User: The target is an ABM domain-containing protein from Roseobacter.

Target sequence: MGVSEPVAEVVTFRLATGVAPEEFLKAANGIAPFLRASGAVISRTLSVDADGLWTDHITWTSMSAAKTAAQELMQRPEAMPMLKAIEEGSATMRHAPIMLTMD

Starting antibody Fv, each chain numbered sequentially: VH: QVQLVQSGAEVKKPGSSVKVSCKASGGTFSTYVFSWVRQAPGQGLEWMGGIYVIGSFTNYAQKFQGRVTITADESTSTAYMELSSLRSEDTAVYYCARIGTYKDDDDSRIISALAIWGQGTTVTVSS VL: QSALTQPASVSASPGQSITISCTGTSSDIDDSFGISWYQQHPGKAPKLLIFDDSKRPSGVSHRFSGSKSGNTASLTISGLQAEDEADYYCSSYGFLFTYVFGTGTKVTVL

The predicted pose of the binder on its target:
């Protein structure tokens, strides 16, 4: 019972004026090598609704892995295209333990 | 030793703009985040915004969005903060600050806390 | 963005210990990337005392310690000395290089 539990990391945001969805998808995929190298990502899904609100949902093996990776990523050059594509003031990031998964 | 030296005190009229400089010496400039923090007389510290120099990535506190512009010039290792449409409430000391490094055993790491501060620039807005 | 809440003032005699609280929302405290604490003497720039909730930069006295639990961060100053009389600010570090400062606490050494 004393093992770490998986954690959802959910970032919601809007794209900066003039950023095309295709351009953003390329930028968002640019951090995939960093995410894989962490060894702690279980899954990642990226979605957008009809109103233009994007959600980047990453499942991590632990809370500490999620927070460490997020801090480190914000200072990596490969993240800059993705971060600059986000409309200033629109992003929120939350973490929560995962209570139920269905396969 | 890393030092941040800011431009001198300024007296401004309402409605004008001020641009404060922050020159960094003694370290690498482009790989760090620089923030601007102000403090009105008798008041607390207030984050205004910052810049990650290498990506030219800026972020501003919502209160200052539209009035503040933060830039950097890598060739002179200088960060700038410009505040427009000045009002008497903008009278304050304006600090630049840089994130720090931490030596853990035999490694040096960049940390997110504002470890290095300029001396402050007093801006007085009066008619 | 609301400032983090701190008591306006705290006082104690030399040699005593004090604790300064810093409270905010879960996103500002519990889910932040780290809480830092700054000391500011009159007319001087702030000085970093604590980063990442509880770590001390080199050169900072072991009399200063930090902790975080839930939506509250705390700075403890043990063995209070006259030079500890200053203003103290907490700050949270968030997504996209954002910072939120606390309201500040004036510490008086009696």
């Amino acid at each position: 019972m004393g093992v770490s539990e998986p954690v959802a990391e959910v970032v919601t945001f809007r794209l900066a004026t003039g950023v095309a969805p295709e351009e953003f998808l390329k930028a968002a995929n640019g951090i995939a090598p960093f995410l894989r190298a962490s060894g702690a990502v279980i899954s990642r899904t990226l979605s957008v609704d009809a109103d233009g609100l994007w959600t980047d949902h990453i499942t991590w093996t632990s809370m500490s892995a999620a927070k460490t990776a997020a801090q480190e990523l914000m200072q990596r050059p490969e993240a800059m295209p993705m971060l600059k594509a986000i409309e200033e003031g629109s992003a929120t990031m939350r973490h929560a333990p995962i209570m139920l998964t269905m396969d | 030793q890393v030092q941040l030296v800011q431009s001198g005190a300024e007296v401004k009229k309402p409605g004008s703009s001020v641009k404060v400089s922050c020159k960094a010496s003694g370290g690498t400039f482009s790989t760090y985040v620089f923030s601007w923090v102000r403090q009105a007389p008798g008041q607390g510290l207030e984050w205004m915004g910052g810049i990650y120099v290498i990506g030219s990535f800026t972020n501003y506190a919502q209160k200052f969005q539209g009035r503040v512009t933060i830039t950097a010039d890598e060739s002179t290792s200088t960060a700038y903060m410009e505040l427009s449409s000045l009002r008497s409430e903008d009278t304050a000391v304006y600090y630049c600050a840089r994130i720090g490094t931490y030596k853990d055993d035999d490694d040096s790491r960049i940390i997110s806390a504002l470890a290095i501060w300029g001396q402050g620039t007093t801006v007085t807005v009066s008619s | 963005q609301s400032a983090l809440t701190q008591p306006a003032s705290v006082s104690a005699s030399p040699g005593q210990s004090i604790t300064i609280s810093c409270t905010g929302t879960s996103s500002d405290i519990d889910d932040s990337f780290g809480i830092s604490w700054y000391q500011q003497h009159p007319g001087k720039a702030p000085k970093l005392l604590i980063f990442d909730d509880s770590k001390r930069p080199s050169g900072v006295s072991h009399r200063f310690s930090g902790s975080k639990s839930g939506n509250t961060a705390s700075l403890t100053i043990s063995g209070l000395q006259a030079e500890d009389e200053a203003d103290y600010y907490c700050s949270s570090y968030g997504f996209l290089f954002t910072y939120v400062f606390g309201t500040g606490t004036k510490v008086t050494v009696l």

Advisor: All structures and binding effects here are computed predictions, not measurements.

User: The first step is light D30Y+S32D. Asp30 hydrogen-bonds through its backbone to target Lys67, which Ser32 grazes. Does predicted binding rise?

Advisor: No, it falls sharply. No reliable pose emerges, and either substitution could be responsible.

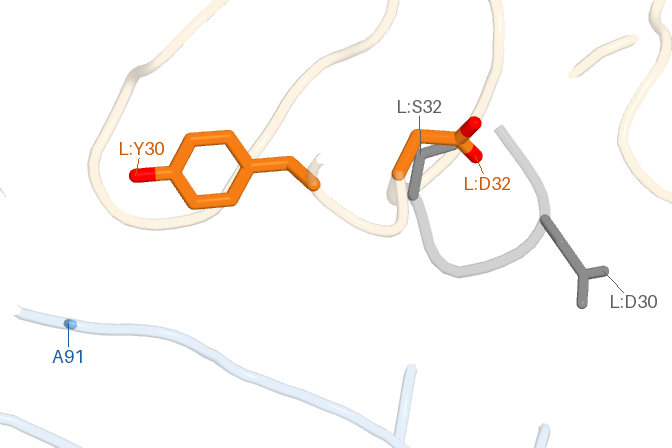
Light D30Y+S32D overlaid on the earlier pose near target Ala91, with old side chains gray, new ones orange and the target blue. Only one of the repeated predictions is pictured each time, with dashes for its possible hydrogen bonds; only those that persist from model to model count as bonds in the text.

User: Heavy Thr31, in CDR-H1, makes no lasting target contact. Is T31D likely to hurt the interaction?

Advisor: No, it should help, and this becomes the best design so far. Asp31 only brushes target Gln75, while heavy Tyr60 gains packing against target Glu88. These small changes don't clearly explain the gain.

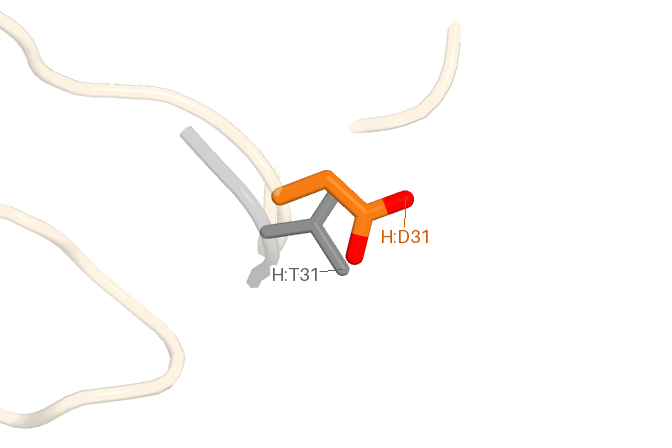
Heavy T31D, with no target residue close enough to draw.

User: In CDR-H2, heavy Ser56 grazes target Lys84 and Phe57 rests on target Leu83. Does S56D+F57L undermine the best design so far?

Advisor: No, it keeps pace in the predictions, but isn't carried forward. Asp56 forms a salt bridge with Lys84, and Leu57 meets target Met80, Leu83 and Lys84. The substitutions may both be neutral, or may offset each other.

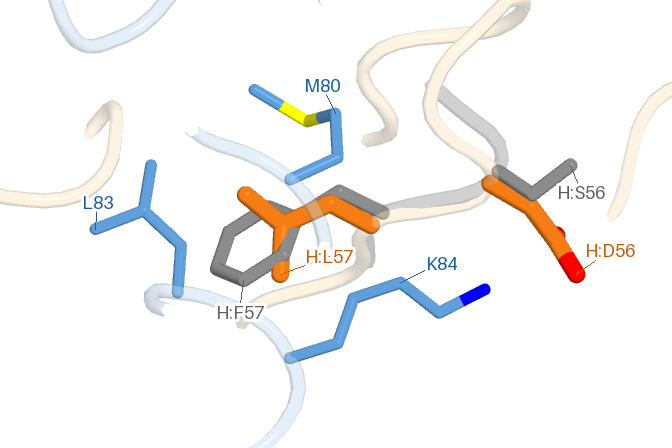
Heavy S56D+F57L beside target Met80, Leu83 and Lys84.

User: Heavy Tyr52 hydrogen-bonds to the backbone of target Gln75 and lies against Gln75 and Met80. True or false: with Y52F, predicted binding weakens.

Advisor: True, and by a lot. Phe52 touches target Gln75, Arg76, Pro77 and Met80 but cannot form the hydrogen bond. Other contacts appear, while light Asp31 loses its hold on target His95. The hydroxyl probably helps fix the binder's orientation.

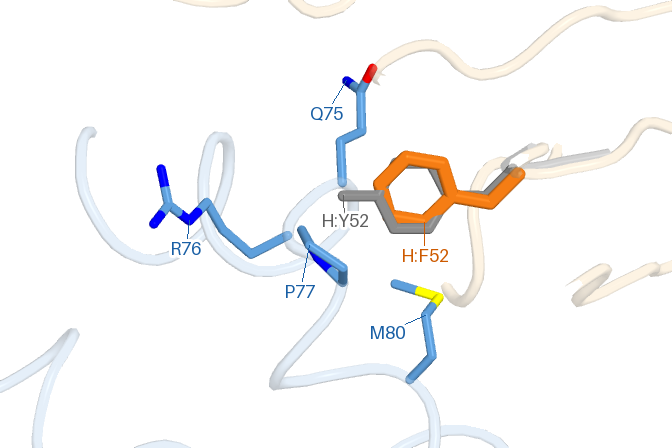
Heavy Y52F near target Gln75, Arg76, Pro77 and Met80, with the old binder overlaid on the new pose.

User: Summarise the binding consequence of heavy Y52L, at that same tyrosine.

Advisor: Reduced predicted binding. Leu52 keeps only the Met80 contact, though light Tyr93 picks up target Gln71. The missing hydrogen bond is again a plausible cause, but the contacts leave unclear why leucine costs less than phenylalanine.

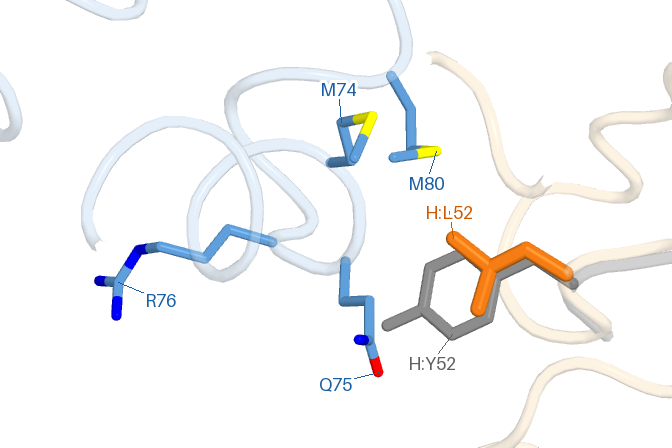
Heavy Y52L beside target Met74, Gln75, Arg76 and Met80.

User: Light Phe95, in CDR-L3, sits against target Val11, Met74, Ala91 and Met93. Determine whether predicted binding rises after F95V.

Advisor: No, it drops steeply, leaving no dependable pose. Valine is hydrophobic too, but probably too short to span this nonpolar patch.

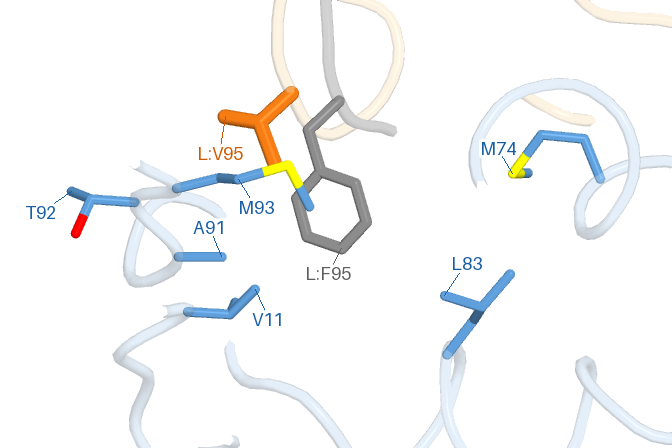
Light F95V among target Val11, Met74, Leu83, Ala91, Thr92 and Met93.

User: Light Tyr93, in the same loop, leans on target Met74. Is Y93K likely to hurt the interaction?

Advisor: Yes, it likely hurts badly, and the binder can't be placed with confidence. A flexible, charged lysine is presumably a poor substitute for a ring against methionine.

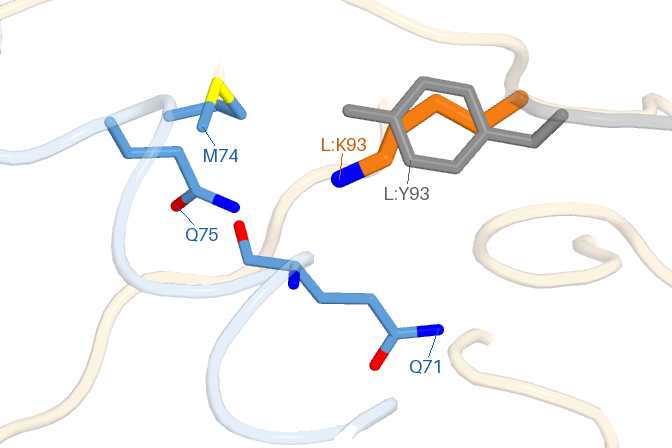
Light Y93K near target Gln71, Met74 and Gln75.

User: Back at light Phe95 and its nonpolar patch, does F95Y undermine the best design so far?

Advisor: Yes, severely, according to the predictions, which give no trustworthy pose. The added hydroxyl may crowd the site or be buried without a partner, so a ring alone seems insufficient.

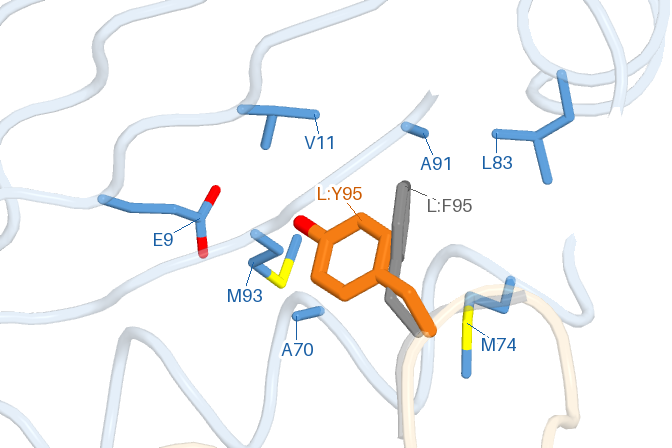
Light F95Y overlaid on the earlier pose, with target Glu9, Val11, Ala70, Met74, Leu83, Ala91 and Met93.

User: Light Y93E also replaces the ring on target Met74. True or false: predicted binding weakens.

Advisor: True, it weakens greatly. Glu93 only skims target Gln71 and Met74, and light Phe97 loses contact with target Gln75. Since both charges fare poorly, this position probably needs uncharged, ring-like packing.

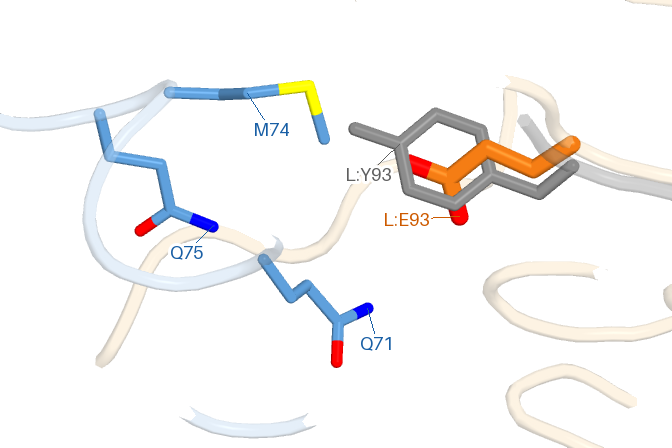
Light Y93E near target Gln71, Met74 and Gln75.

User: Heavy Gly55, in CDR-H2, makes a backbone hydrogen bond to target Lys84. Summarise the consequence of G55A.

Advisor: Greatly reduced predicted binding. Ala55 loses the bond and only brushes target Met80, Leu83 and Lys84. Contacts shift elsewhere, with light Phe33 and Tyr93 both leaving target Met74. The loop may need a backbone shape or close approach that only glycine allows.

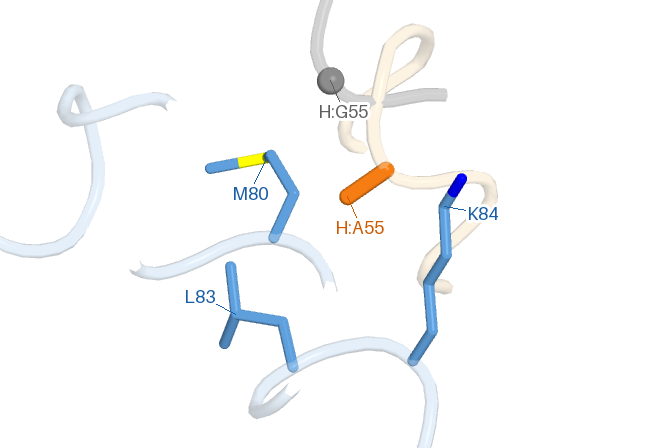
Heavy G55A beside target Met80, Leu83 and Lys84.

User: Heavy Ser56 grazes target Lys84, and heavy Arg109, in CDR-H3, has no stable contact. Does predicted binding rise after S56D+R109S?

Advisor: Yes, it rises, and both join T31D in the best design so far. Asp56 just grazes Lys84, with no salt bridge this time, and Ser109 makes no lasting contact. A more negative binder might suit the site's lysines, but neither substitution can be credited alone.

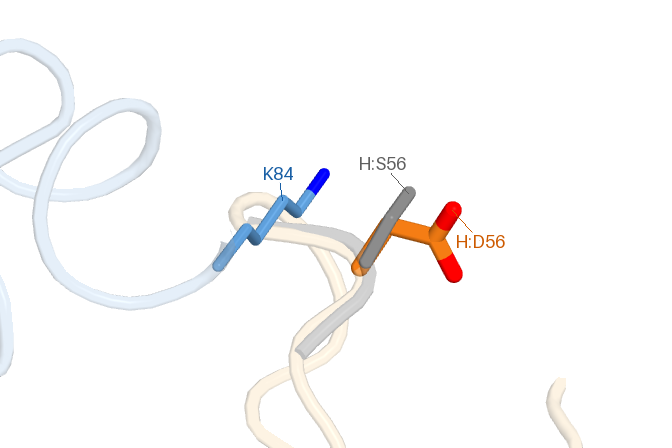
Heavy S56D beside target Lys84.

User: Heavy Thr101, also in CDR-H3, makes no consistent contact. Is T101Q likely to hurt the interaction?

Advisor: No, the interaction probably stays about the same, and the substitution isn't kept. Gln101 doesn't engage the target either, which likely explains the tolerance.

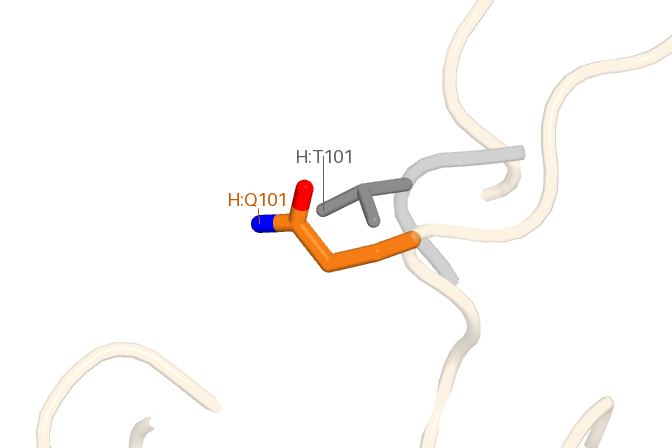
Heavy T101Q, with no target residue within drawing range.

User: Heavy Asp56 lightly touches target Lys84, and light Leu96 rests on target Leu83. Does heavy D56Q + light L96A undermine the best design so far?

Advisor: Yes, it is predicted to do far worse, with no reliable pose. Trimming the leucine could remove useful hydrophobic packing, but the lost charge may also matter.

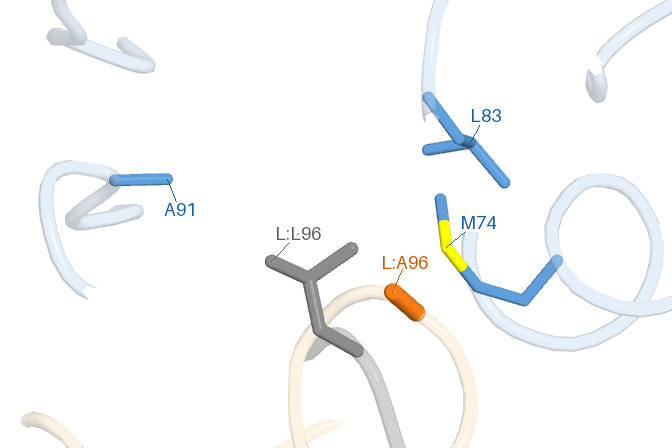
Light L96A near target Met74, Leu83 and Ala91.

User: Light Asp30, in CDR-L1, has that backbone bond to target Lys67. True or false: with D30E, predicted binding weakens.

Advisor: True, it weakens. Glu30 keeps the bond, but neighbouring light Asp31 loses its salt bridge to Lys67. The charge is unchanged, so the longer side chain may disturb the loop's arrangement.

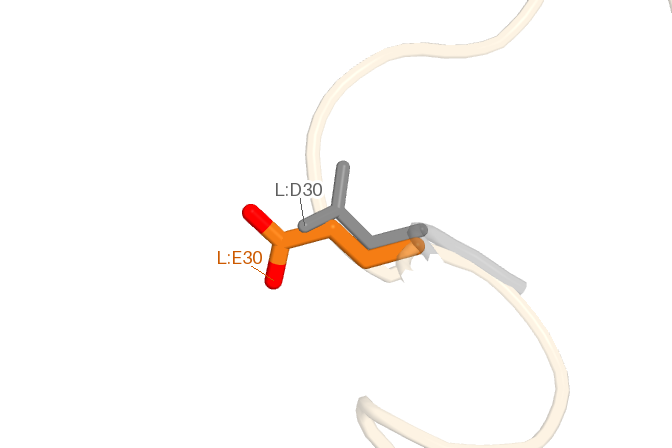
Light D30E, with no target residue near enough to show.

User: Heavy Asp31 brushes target Gln75, and heavy Asp56 brushes target Lys84. Summarise the consequence of reverting both with D31T+D56S.

Advisor: Reduced predicted binding. Thr31 has no lasting contact and Ser56 still grazes Lys84. Heavy Gly100 and Tyr102 gain backbone bonds to Gln75, and Tyr102 meets target Glu72, so contacts don't explain the decline. The aspartates seem useful as a pair, perhaps through charge.

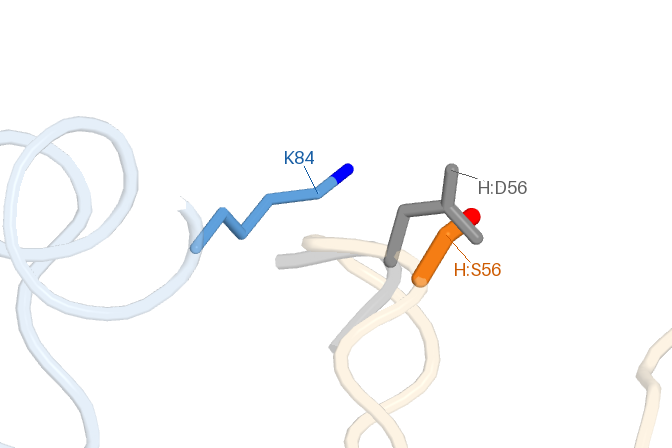
Heavy D56S beside target Lys84.

User: Heavy Ser112, in CDR-H3, skims target Gln71, and light Phe95 covers the nonpolar patch. Does predicted binding rise after heavy S112G + light F95N?

Advisor: No, it falls sharply, with no dependable pose. Small, polar asparagine is the likelier cause, given the other Phe95 substitutions, though the glycine's effect isn't isolated.

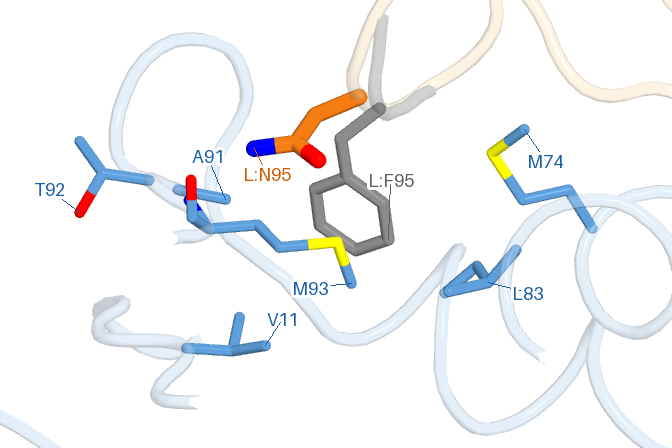
Light F95N overlaid on the earlier pose, with target Val11, Met74, Leu83, Ala91, Thr92 and Met93.

User: Which design is best overall?

Advisor: The one carrying heavy T31D+S56D+R109S, which is predicted to bind far better than the start, with a confidently modelled interface.

Final sequence: VH: QVQLVQSGAEVKKPGSSVKVSCKASGGTFSDYVFSWVRQAPGQGLEWMGGIYVIGDFTNYAQKFQGRVTITADESTSTAYMELSSLRSEDTAVYYCARIGTYKDDDDSSIISALAIWGQGTTVTVSS VL: QSALTQPASVSASPGQSITISCTGTSSDIDDSFGISWYQQHPGKAPKLLIFDDSKRPSGVSHRFSGSKSGNTASLTISGLQAEDEADYYCSSYGFLFTYVFGTGTKVTVL

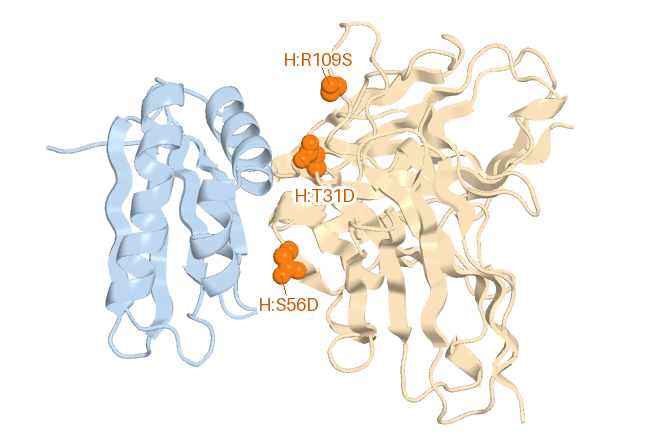
The final complex, target pale blue and binder pale orange, with side chains that differ from the start as orange spheres.

User: What does this target want from a binder?

Advisor: The predictions favor a hydrophobic core built around target Met74. Light Phe95 covers it together with target Val11, Ala91 and Met93, and light Tyr93 adds a second ring. Light Phe33 and Phe97 also meet Met74, though neither is varied. Light Leu96 and heavy Phe57 cover target Leu83, and leucine at heavy 57 is tolerated alongside S56D.

Around that core, they favor precise polar contacts: heavy Tyr52 bonding to the backbone of target Gln75, heavy Gly55 to target Lys84, and light Asp30 and Asp31 at target Lys67, with Asp31 also holding target His95. The gains come at the margins, with aspartates at heavy 31 and 56 and serine at heavy 109.

They argue against smaller or more polar residues at light 95, either charge at light 93, a longer acid at light 30, a side chain at heavy 55, and losing the hydroxyl at heavy 52.